The target is the bacterial protein SirA, annotated as a response regulator, and the chain used here may be just one domain of it. The binding site is a largely helical surface, with a hydrophobic patch bordered by charged side chains.

Target sequence: MSDIKADEIIDLKGLNCPMPMLKTKKALQNTTAGKILQVEITDAGSKSDMPALLKRSGDELLEVKEAGGVYTFLIKKK

Starting design, a 92-residue minibinder: SNSSDLVDLEYFLVVEPPDPKDAEEVRRYLKEIFGVEPEQLNEGTLLVIRRYLVSKEDAEELERELDELSEKIAKELKKKYNATVDHAIIVQ

Predicted complex (target, then binder):
């Protein structure tokens, strides 16, 4: 489905709110502009929380995939 | 009038002093600031959760105030306890 290649994959499966968003925010703060993070989360709240988080941080949500109870977010650091 | 739509603003602050013996002092500090009892996620990690139901316009101002407060808390707790402080705000 996606041909976008991530520079880093961050496994946050099994973590519940607020930990996936806090860890994603911290990872983005340590990421060089232009890099792409792939973040994998099982907490269903992330589907609405991640767009809200990124709107505030100014980073770009490139793609959201949902398969097998896992939400995969591709995020470009601005 | 009731012209403003209400939004749900959730605020999360996580504090981890590296020495778990400092957790009780940090808990009291956070309780005094936020008026709520912090949760303990593990032996040395504290979580403050606050939820606000406010207008969209008030949410923008509250976000700025919470960011500033979080930065002040981070600076103070880093200085006093060498603690890490992270926060997130989710508006829906």
């Amino acid at each position: 489905m996606s041909d976008i290649k991530a520079d880093e994959i961050i496994d946050l499966k099994g973590l519940n709110c607020p930990m996936p968003m806090l860890k994603t925010k911290k990872a983005l703060q340590n990421t060089t502009a232009g890099k792409i993070l792939q973040v994998e989360i099982t907490d269903a709240g992330s589907k609405s929380d991640m767009p809200a988080l990124l709107k505030r941080s100014g980073d770009e949500l490139l793609e959201v995939k949902e398969a097998g109870g896992v939400y995969t977010f591709l995020i470009k650091k601005k | 009038s009731n012209s403003s739509d209400l939004v749900d603003l959730e605020y999360f602050l996580v504090v981890e002093p590296p020495d778990p013996k400092d957790a009780e002092e940090v808990r009291r500090y956070l309780k005094e600031i936020f008026g709520v009892e912090p949760e303990q996620l593990n032996e040395g990690t504290l979580l403050v959760i606050r939820r606000y139901l406010v207008s969209k316009e008030d949410a923008e101002e509250l976000e700025r105030e919470l960011d500033e407060l979080s930065e002040k808390i981070a600076k103070e707790l880093k200085k006093k306890y060498n603690a890490t402080v992270d926060h997130a705000i989710i508006v829906q």

All structures, and all judgments of whether a mutation strengthens, weakens or preserves binding, are computed rather than measured.

On the target, Cys17 lies in a loop, and the helical residues Pro18, Met19, Met21, Leu22, Ala52 and Leu53 complete the nonpolar surface. Lys25, Lys26 and Arg56 supply positive charge, Asp49 negative charge, and Ser48 a hydroxyl.

The starting binder meets this site mainly with its strands. Its Phe12 rests against target Cys17 and Pro18, its Leu47 against Pro18, its Val14 and Ala88 against Leu22, and its Ile90 against Met21 and Leu53. Polar contacts come from the binder's strand 4 and helix 2. This design is the first lead.

Round 1. The pair D67Q and I89H, applied to this binder, yields a predicted looser binder of the target. In the current lead, Asp67 on helix 2 forms a salt bridge with target Arg56, and Ile89 on strand 4 lies against the same arginine. The variant cannot be placed on the target with confidence, so its contacts are unknown. Glutamine removes the negative charge, and histidine puts a polar ring where an aliphatic side chain was. Either could weaken the hold on Arg56, and this round does not separate them.

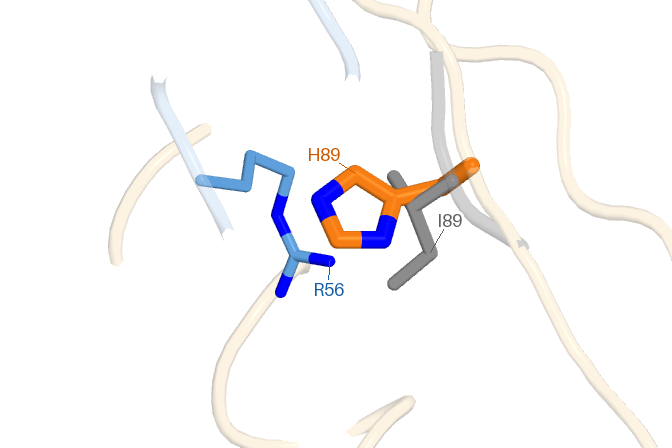
I89H beside target Arg56, with the variant overlaid on the earlier design's pose, the old side chain in gray, the new one in orange and the target residue in blue. These views use one predicted model apiece and draw its polar contacts as dashes; a bond that most other predictions lack is treated as absent in the text.

Round 2. Carrying H87E and V91F, the modelled complex with the target appears less stable than that of the current lead. Both positions are on strand 4, where binder His87 makes a backbone hydrogen bond to target Lys25 and binder Val91 only grazes target Ala52. No reliable pose emerges for the variant. A glutamate near a lysine looks attractive, but a backbone bond gains nothing directly from a new charge. The old contacts do not show which mutation does the harm.

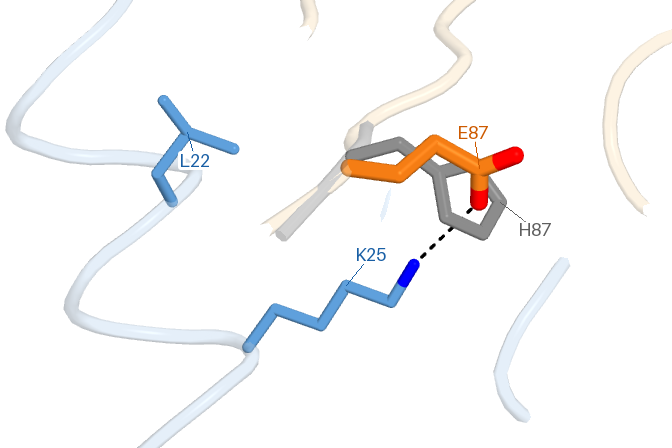
H87E with target Leu22 and Lys25.

Round 3. The complex formed by the target and the binder bearing E63I is predicted to be looser than with the current lead. Binder Glu63, on helix 2, pairs with target Arg56 in a salt bridge, and with isoleucine there the binding arrangement becomes uncertain. Since the mutation comes alone, the loss belongs to this position. The likely reason is that a hydrocarbon side chain cannot replace a carboxylate as the arginine's partner.

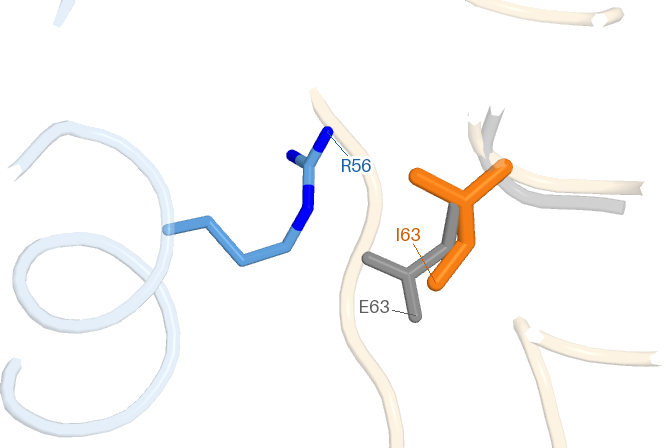
E63I with target Arg56.

Round 4. Under E63R and Q92W, predicted binding to the target is worse. The first mutation turns the acidic partner of target Arg56 into a like charge. The second replaces Gln92, which hydrogen bonds from the end of strand 4 to target Ser48 and Asp49, with a bulky indole. Repulsion and lost hydrogen bonds are both plausible causes, though there is no dependable model of the complex to check them against.

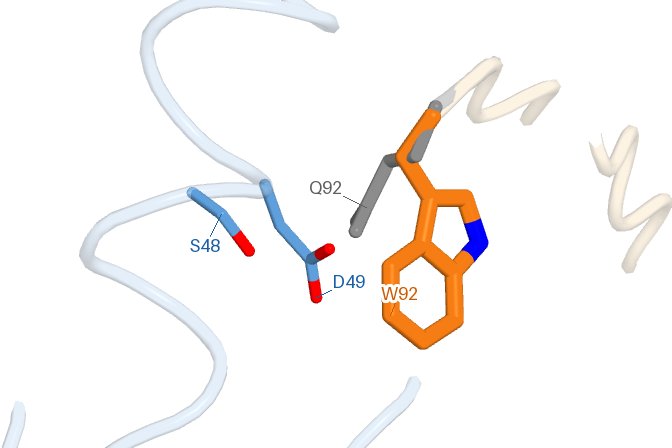
Q92W with target Ser48 and Asp49, the variant superimposed on the earlier design's pose.

Round 5. D67Y, applied to this binder, is expected to yield a looser binder of the target. Tyrosine can stack against arginine, but it lacks the charge that binder Asp67 offers target Arg56, and the variant finds no convincing pose. Together with round 3, this suggests that each of these helix 2 carboxylates matters to the starting interface.

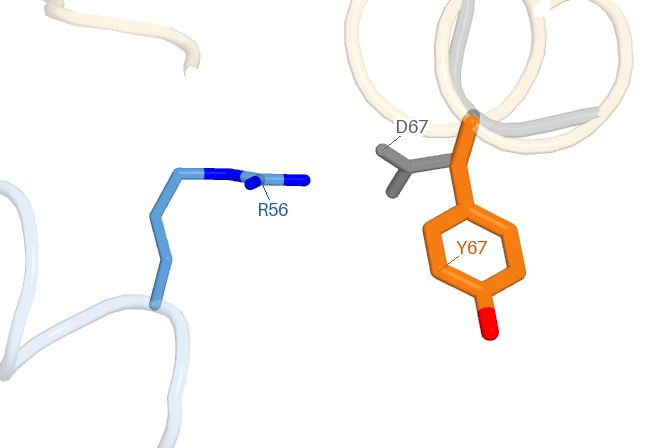
D67Y with target Arg56, the variant overlaid on the earlier design's pose.

Round 6. Carrying V14L and I89N, the computed complex appears less stable than that of the current lead. Before the change, binder Val14 on strand 1 touches target Leu22, and binder Ile89 leans on target Arg56. The new contacts cannot be read, because the placement is unreliable. Both mutations remove β-branched residues, which suit strands, and asparagine also gives up nonpolar surface, so the cost may lie in the fold or at the interface. The starting design remains the lead.

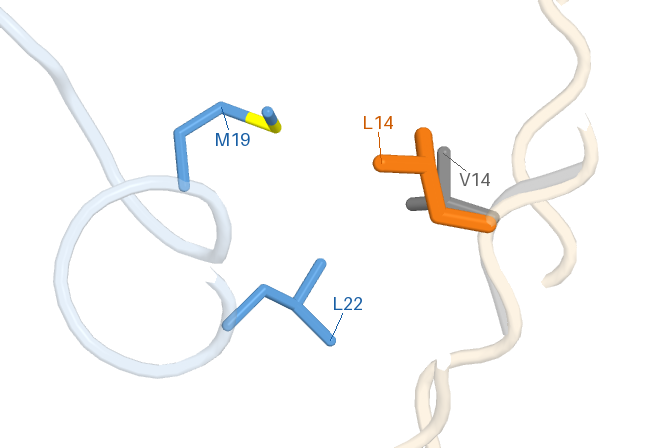
V14L with target Met19 and Leu22, the variant superimposed on the earlier design's pose.

Round 7. The complex formed by the target and the binder bearing A88V is predicted to be far tighter than with the current lead. Binder Ala88 on strand 4 reaches only target Leu22, whereas valine contacts Met21, Leu22 and Lys25. Nearby, binder Asp86 now also settles against target Leu22 and Lys26. The added methyl groups probably fill space that alanine leaves open over the hydrophobic patch, and valine's preference for strands may help. A88V is carried forward.

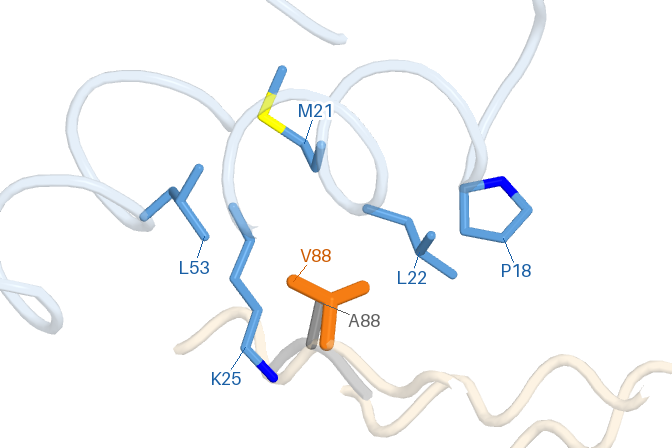
A88V among target Pro18, Met21, Leu22, Lys25 and Leu53.

Round 8. Under E39K, predicted binding to the target is essentially unaffected. Binder position 39, on strand 2, makes no lasting contact with the target as either glutamate or lysine, which is presumably why even a charge reversal matters so little. The mutation is not kept.

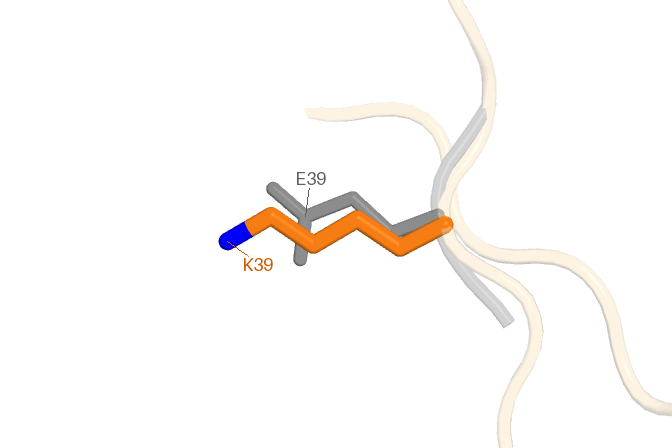
E39K, with no target residue near enough to draw.

Round 9. The pair E10R and L41M, applied to the current lead, yields a predicted tighter binder of the target. On strand 1, binder Glu10 sits close to the like charge of target Asp49, and arginine turns that encounter into a salt bridge. On strand 2, binder Leu41 hardly reaches target Met19, while the longer, flexible methionine packs against it. Binder Gln92 also gains hydrogen bonding to target Ser48. Both mutations make chemical sense, but their shares of the gain are unknown. Both join A88V in the new lead.

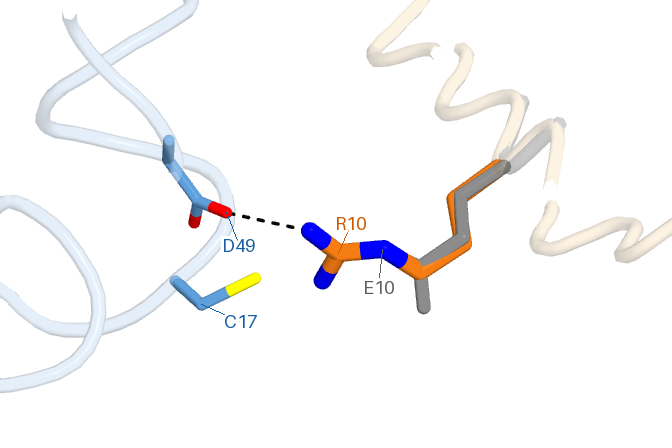
E10R with target Cys17 and Asp49.

Round 10. Carrying L6P and R27K, the modelled complex appears about as stable as that of the current lead. Binder positions 6, on strand 1, and 27, on helix 1, have no persistent contact with the target before or after. Lysine preserves arginine's charge. Proline often disrupts a strand, but may be tolerated this near the start of the chain. Neither mutation is retained.

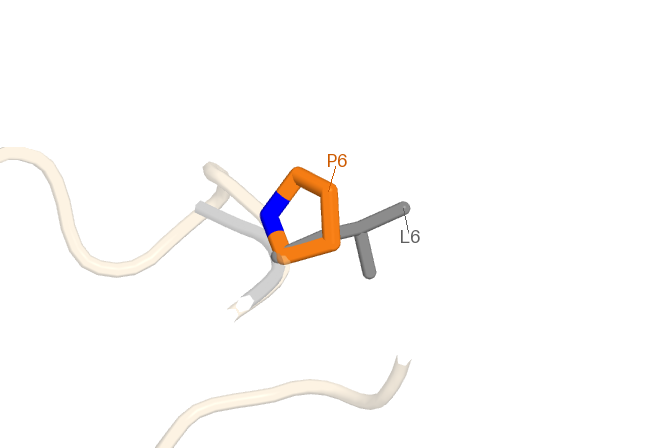
L6P, with no target residue within drawing range.

Round 11. The complex formed by the target and the binder bearing Y52F and I73V is, by prediction, likely no different from that of the current lead. The binder loses a hydroxyl on strand 3 and a methyl group on helix 2. These are conservative trims, and neither the old nor the new side chains engage the target steadily. The lead stays as it is.

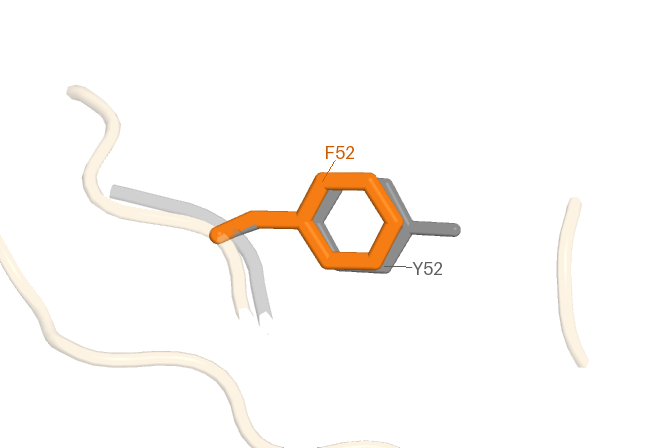
Y52F, with no target residue close enough to show.

Round 12. Under R10I and D86E, predicted binding to the target is far worse. Isoleucine at binder position 10 loses the salt bridge to target Asp49 and makes no stable contact in its place. On strand 4, binder Glu86 keeps the salt bridge to target Lys26 and the contact with Leu22, but no longer packs against the lysine as aspartate does. The lost charge pair is the more visible damage, although the longer acid may also fit less well. Both mutations are dropped.

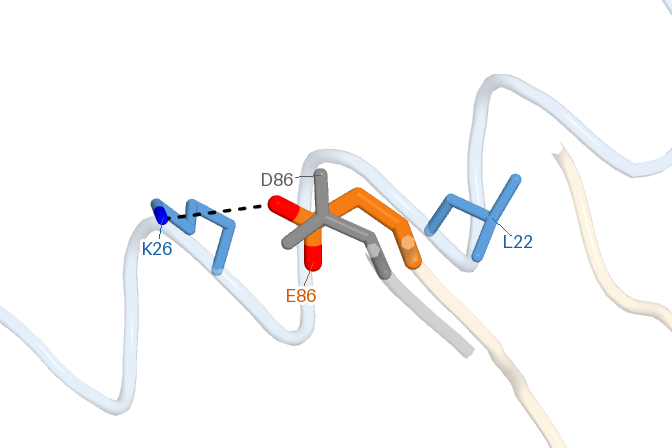
D86E with target Leu22 and Lys26.

Round 13. Carrying V14W and V88Y, the computed complex appears much less stable than that of the current lead. Binder Trp14 touches target Leu22, just as valine does. Binder Tyr88 keeps the contacts with target Met21, Leu22 and Lys25, extends to Pro18 and Leu53, and hydrogen bonds to the Pro18 backbone.

The neighbors shift, however. Binder Asp86 trades its salt bridge with target Lys26 for one with Lys25, and binder Ile90 leaves target Met21 while picking up Ala52. One reading is that the large rings disturb a close fit, so that touching more of the target does not mean fitting it better. Neither mutation can be blamed alone, and the lead keeps both valines.

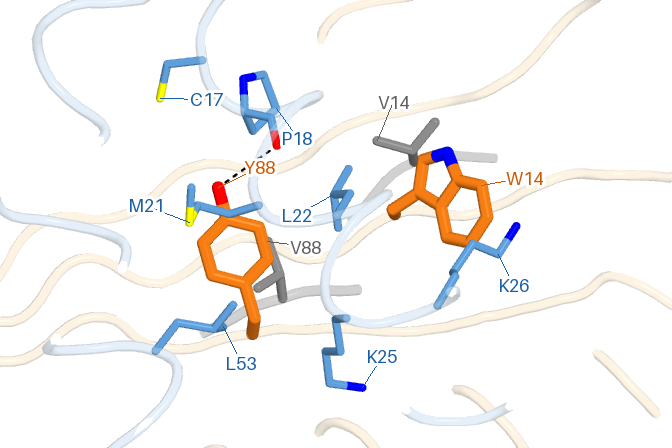
V88Y and V14W with target Cys17, Pro18, Met21, Leu22, Lys25, Lys26 and Leu53.

Round 14. Q92N, applied to the current lead, yields a binder of roughly equivalent predicted strength. Binder Gln92 hydrogen bonds to target Ser48, including its backbone, and rests on Ala52. The shorter asparagine only brushes Ser48, Asp49 and Ala52. Losing these bonds costs little, perhaps because water competes readily for polar groups at the end of a chain. Glutamine stays.

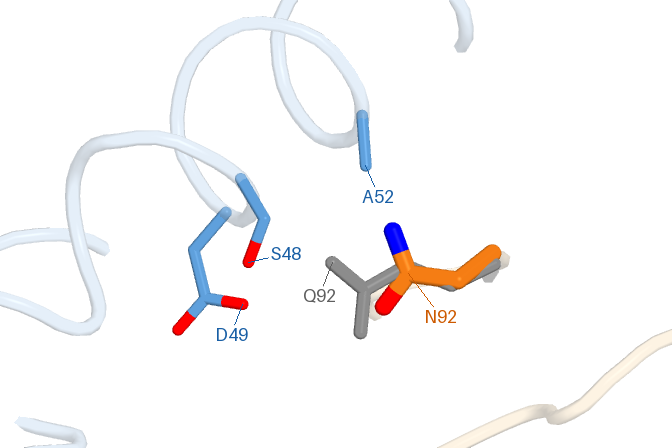
Q92N with target Ser48, Asp49 and Ala52.

Round 15. The complex formed by the target and the binder bearing E63M and D86G is predicted to be far looser than with the current lead. Binder Met63 still lies against target Arg56 but cannot form the salt bridge. Binder Gly86 loses the salt bridge to target Lys26 and nearly all contact with Leu22 and Lys26, and it may also make strand 4 more flexible. The two effects are not separated, but the result agrees with round 3 in suggesting that nonpolar bulk is a poor substitute for the charge at position 63. Neither mutation is kept.

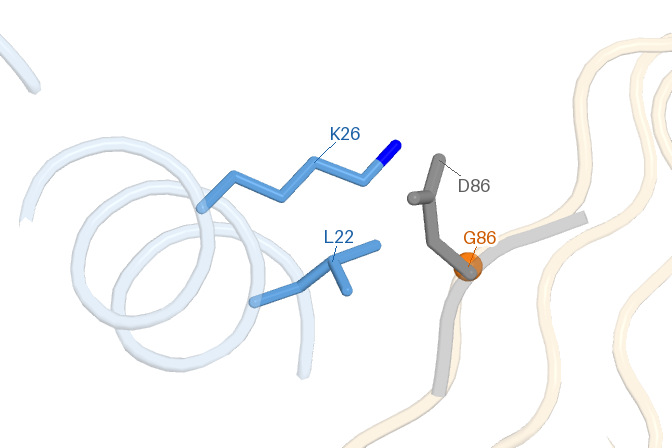
D86G with target Leu22 and Lys26.

Round 16. Under I90L, modelled binding to the target is about the same. At this strand 4 position, leucine contacts target Met21, Asp49 and Leu53, as isoleucine does. This part of the site seems to accept either branching pattern in a hydrophobic side chain of this size. The lead retains Ile90.

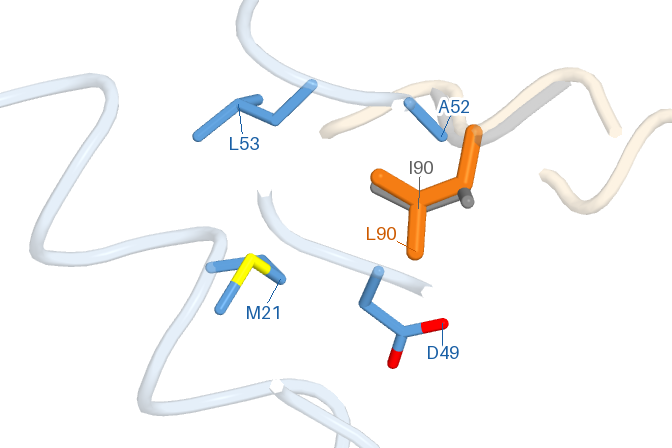
I90L with target Met21, Asp49, Ala52 and Leu53.

The best design overall is the lead from round 9, which carries E10R, L41M and A88V. It is predicted to bind far better than the starting design, and its interface is modelled with confidence.

Final sequence: SNSSDLVDLRYFLVVEPPDPKDAEEVRRYLKEIFGVEPEQMNEGTLLVIRRYLVSKEDAEELERELDELSEKIAKELKKKYNATVDHVIIVQ

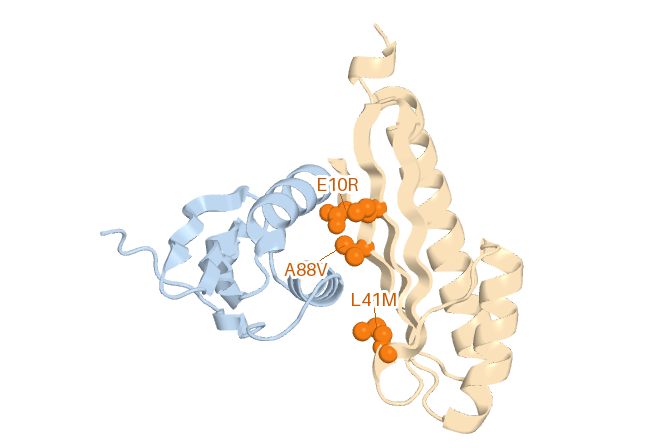
The whole final complex, with the target in pale blue, the binder in pale orange and the side chains that differ from the start as orange spheres.

Against this target, the predictions favor a binder whose strands cover the hydrophobic patch with closely fitting nonpolar side chains. The clearest case is binder position 88, where valine against target Met21, Leu22 and Lys25 does far better than alanine. Isoleucine or leucine serves at binder position 90, over target Met21 and Leu53. Binder Val14 meets target Leu22, and binder Met41 meets target Met19, though neither is tested alone. Binder Phe12 and Leu47 cover target Pro18 and are never varied.

Around that patch, the predictions favor complementary charges: binder Glu63 and Asp67 for target Arg56, binder Asp86 for target Lys26, and binder Arg10 for target Asp49. Single mutations support the acids at 63 and 67, while the evidence for 86 and 10 comes from paired changes. Binder His87 and Ile89, which contact target Lys25 and Arg56 respectively, are safest left alone, also on paired evidence.

The changes to avoid are removing these salt bridges, setting like charges face to face, and putting large aromatic rings at binder positions 14 and 88 together. Shortening binder Gln92 makes little predicted difference, as do the mutations tried away from the interface.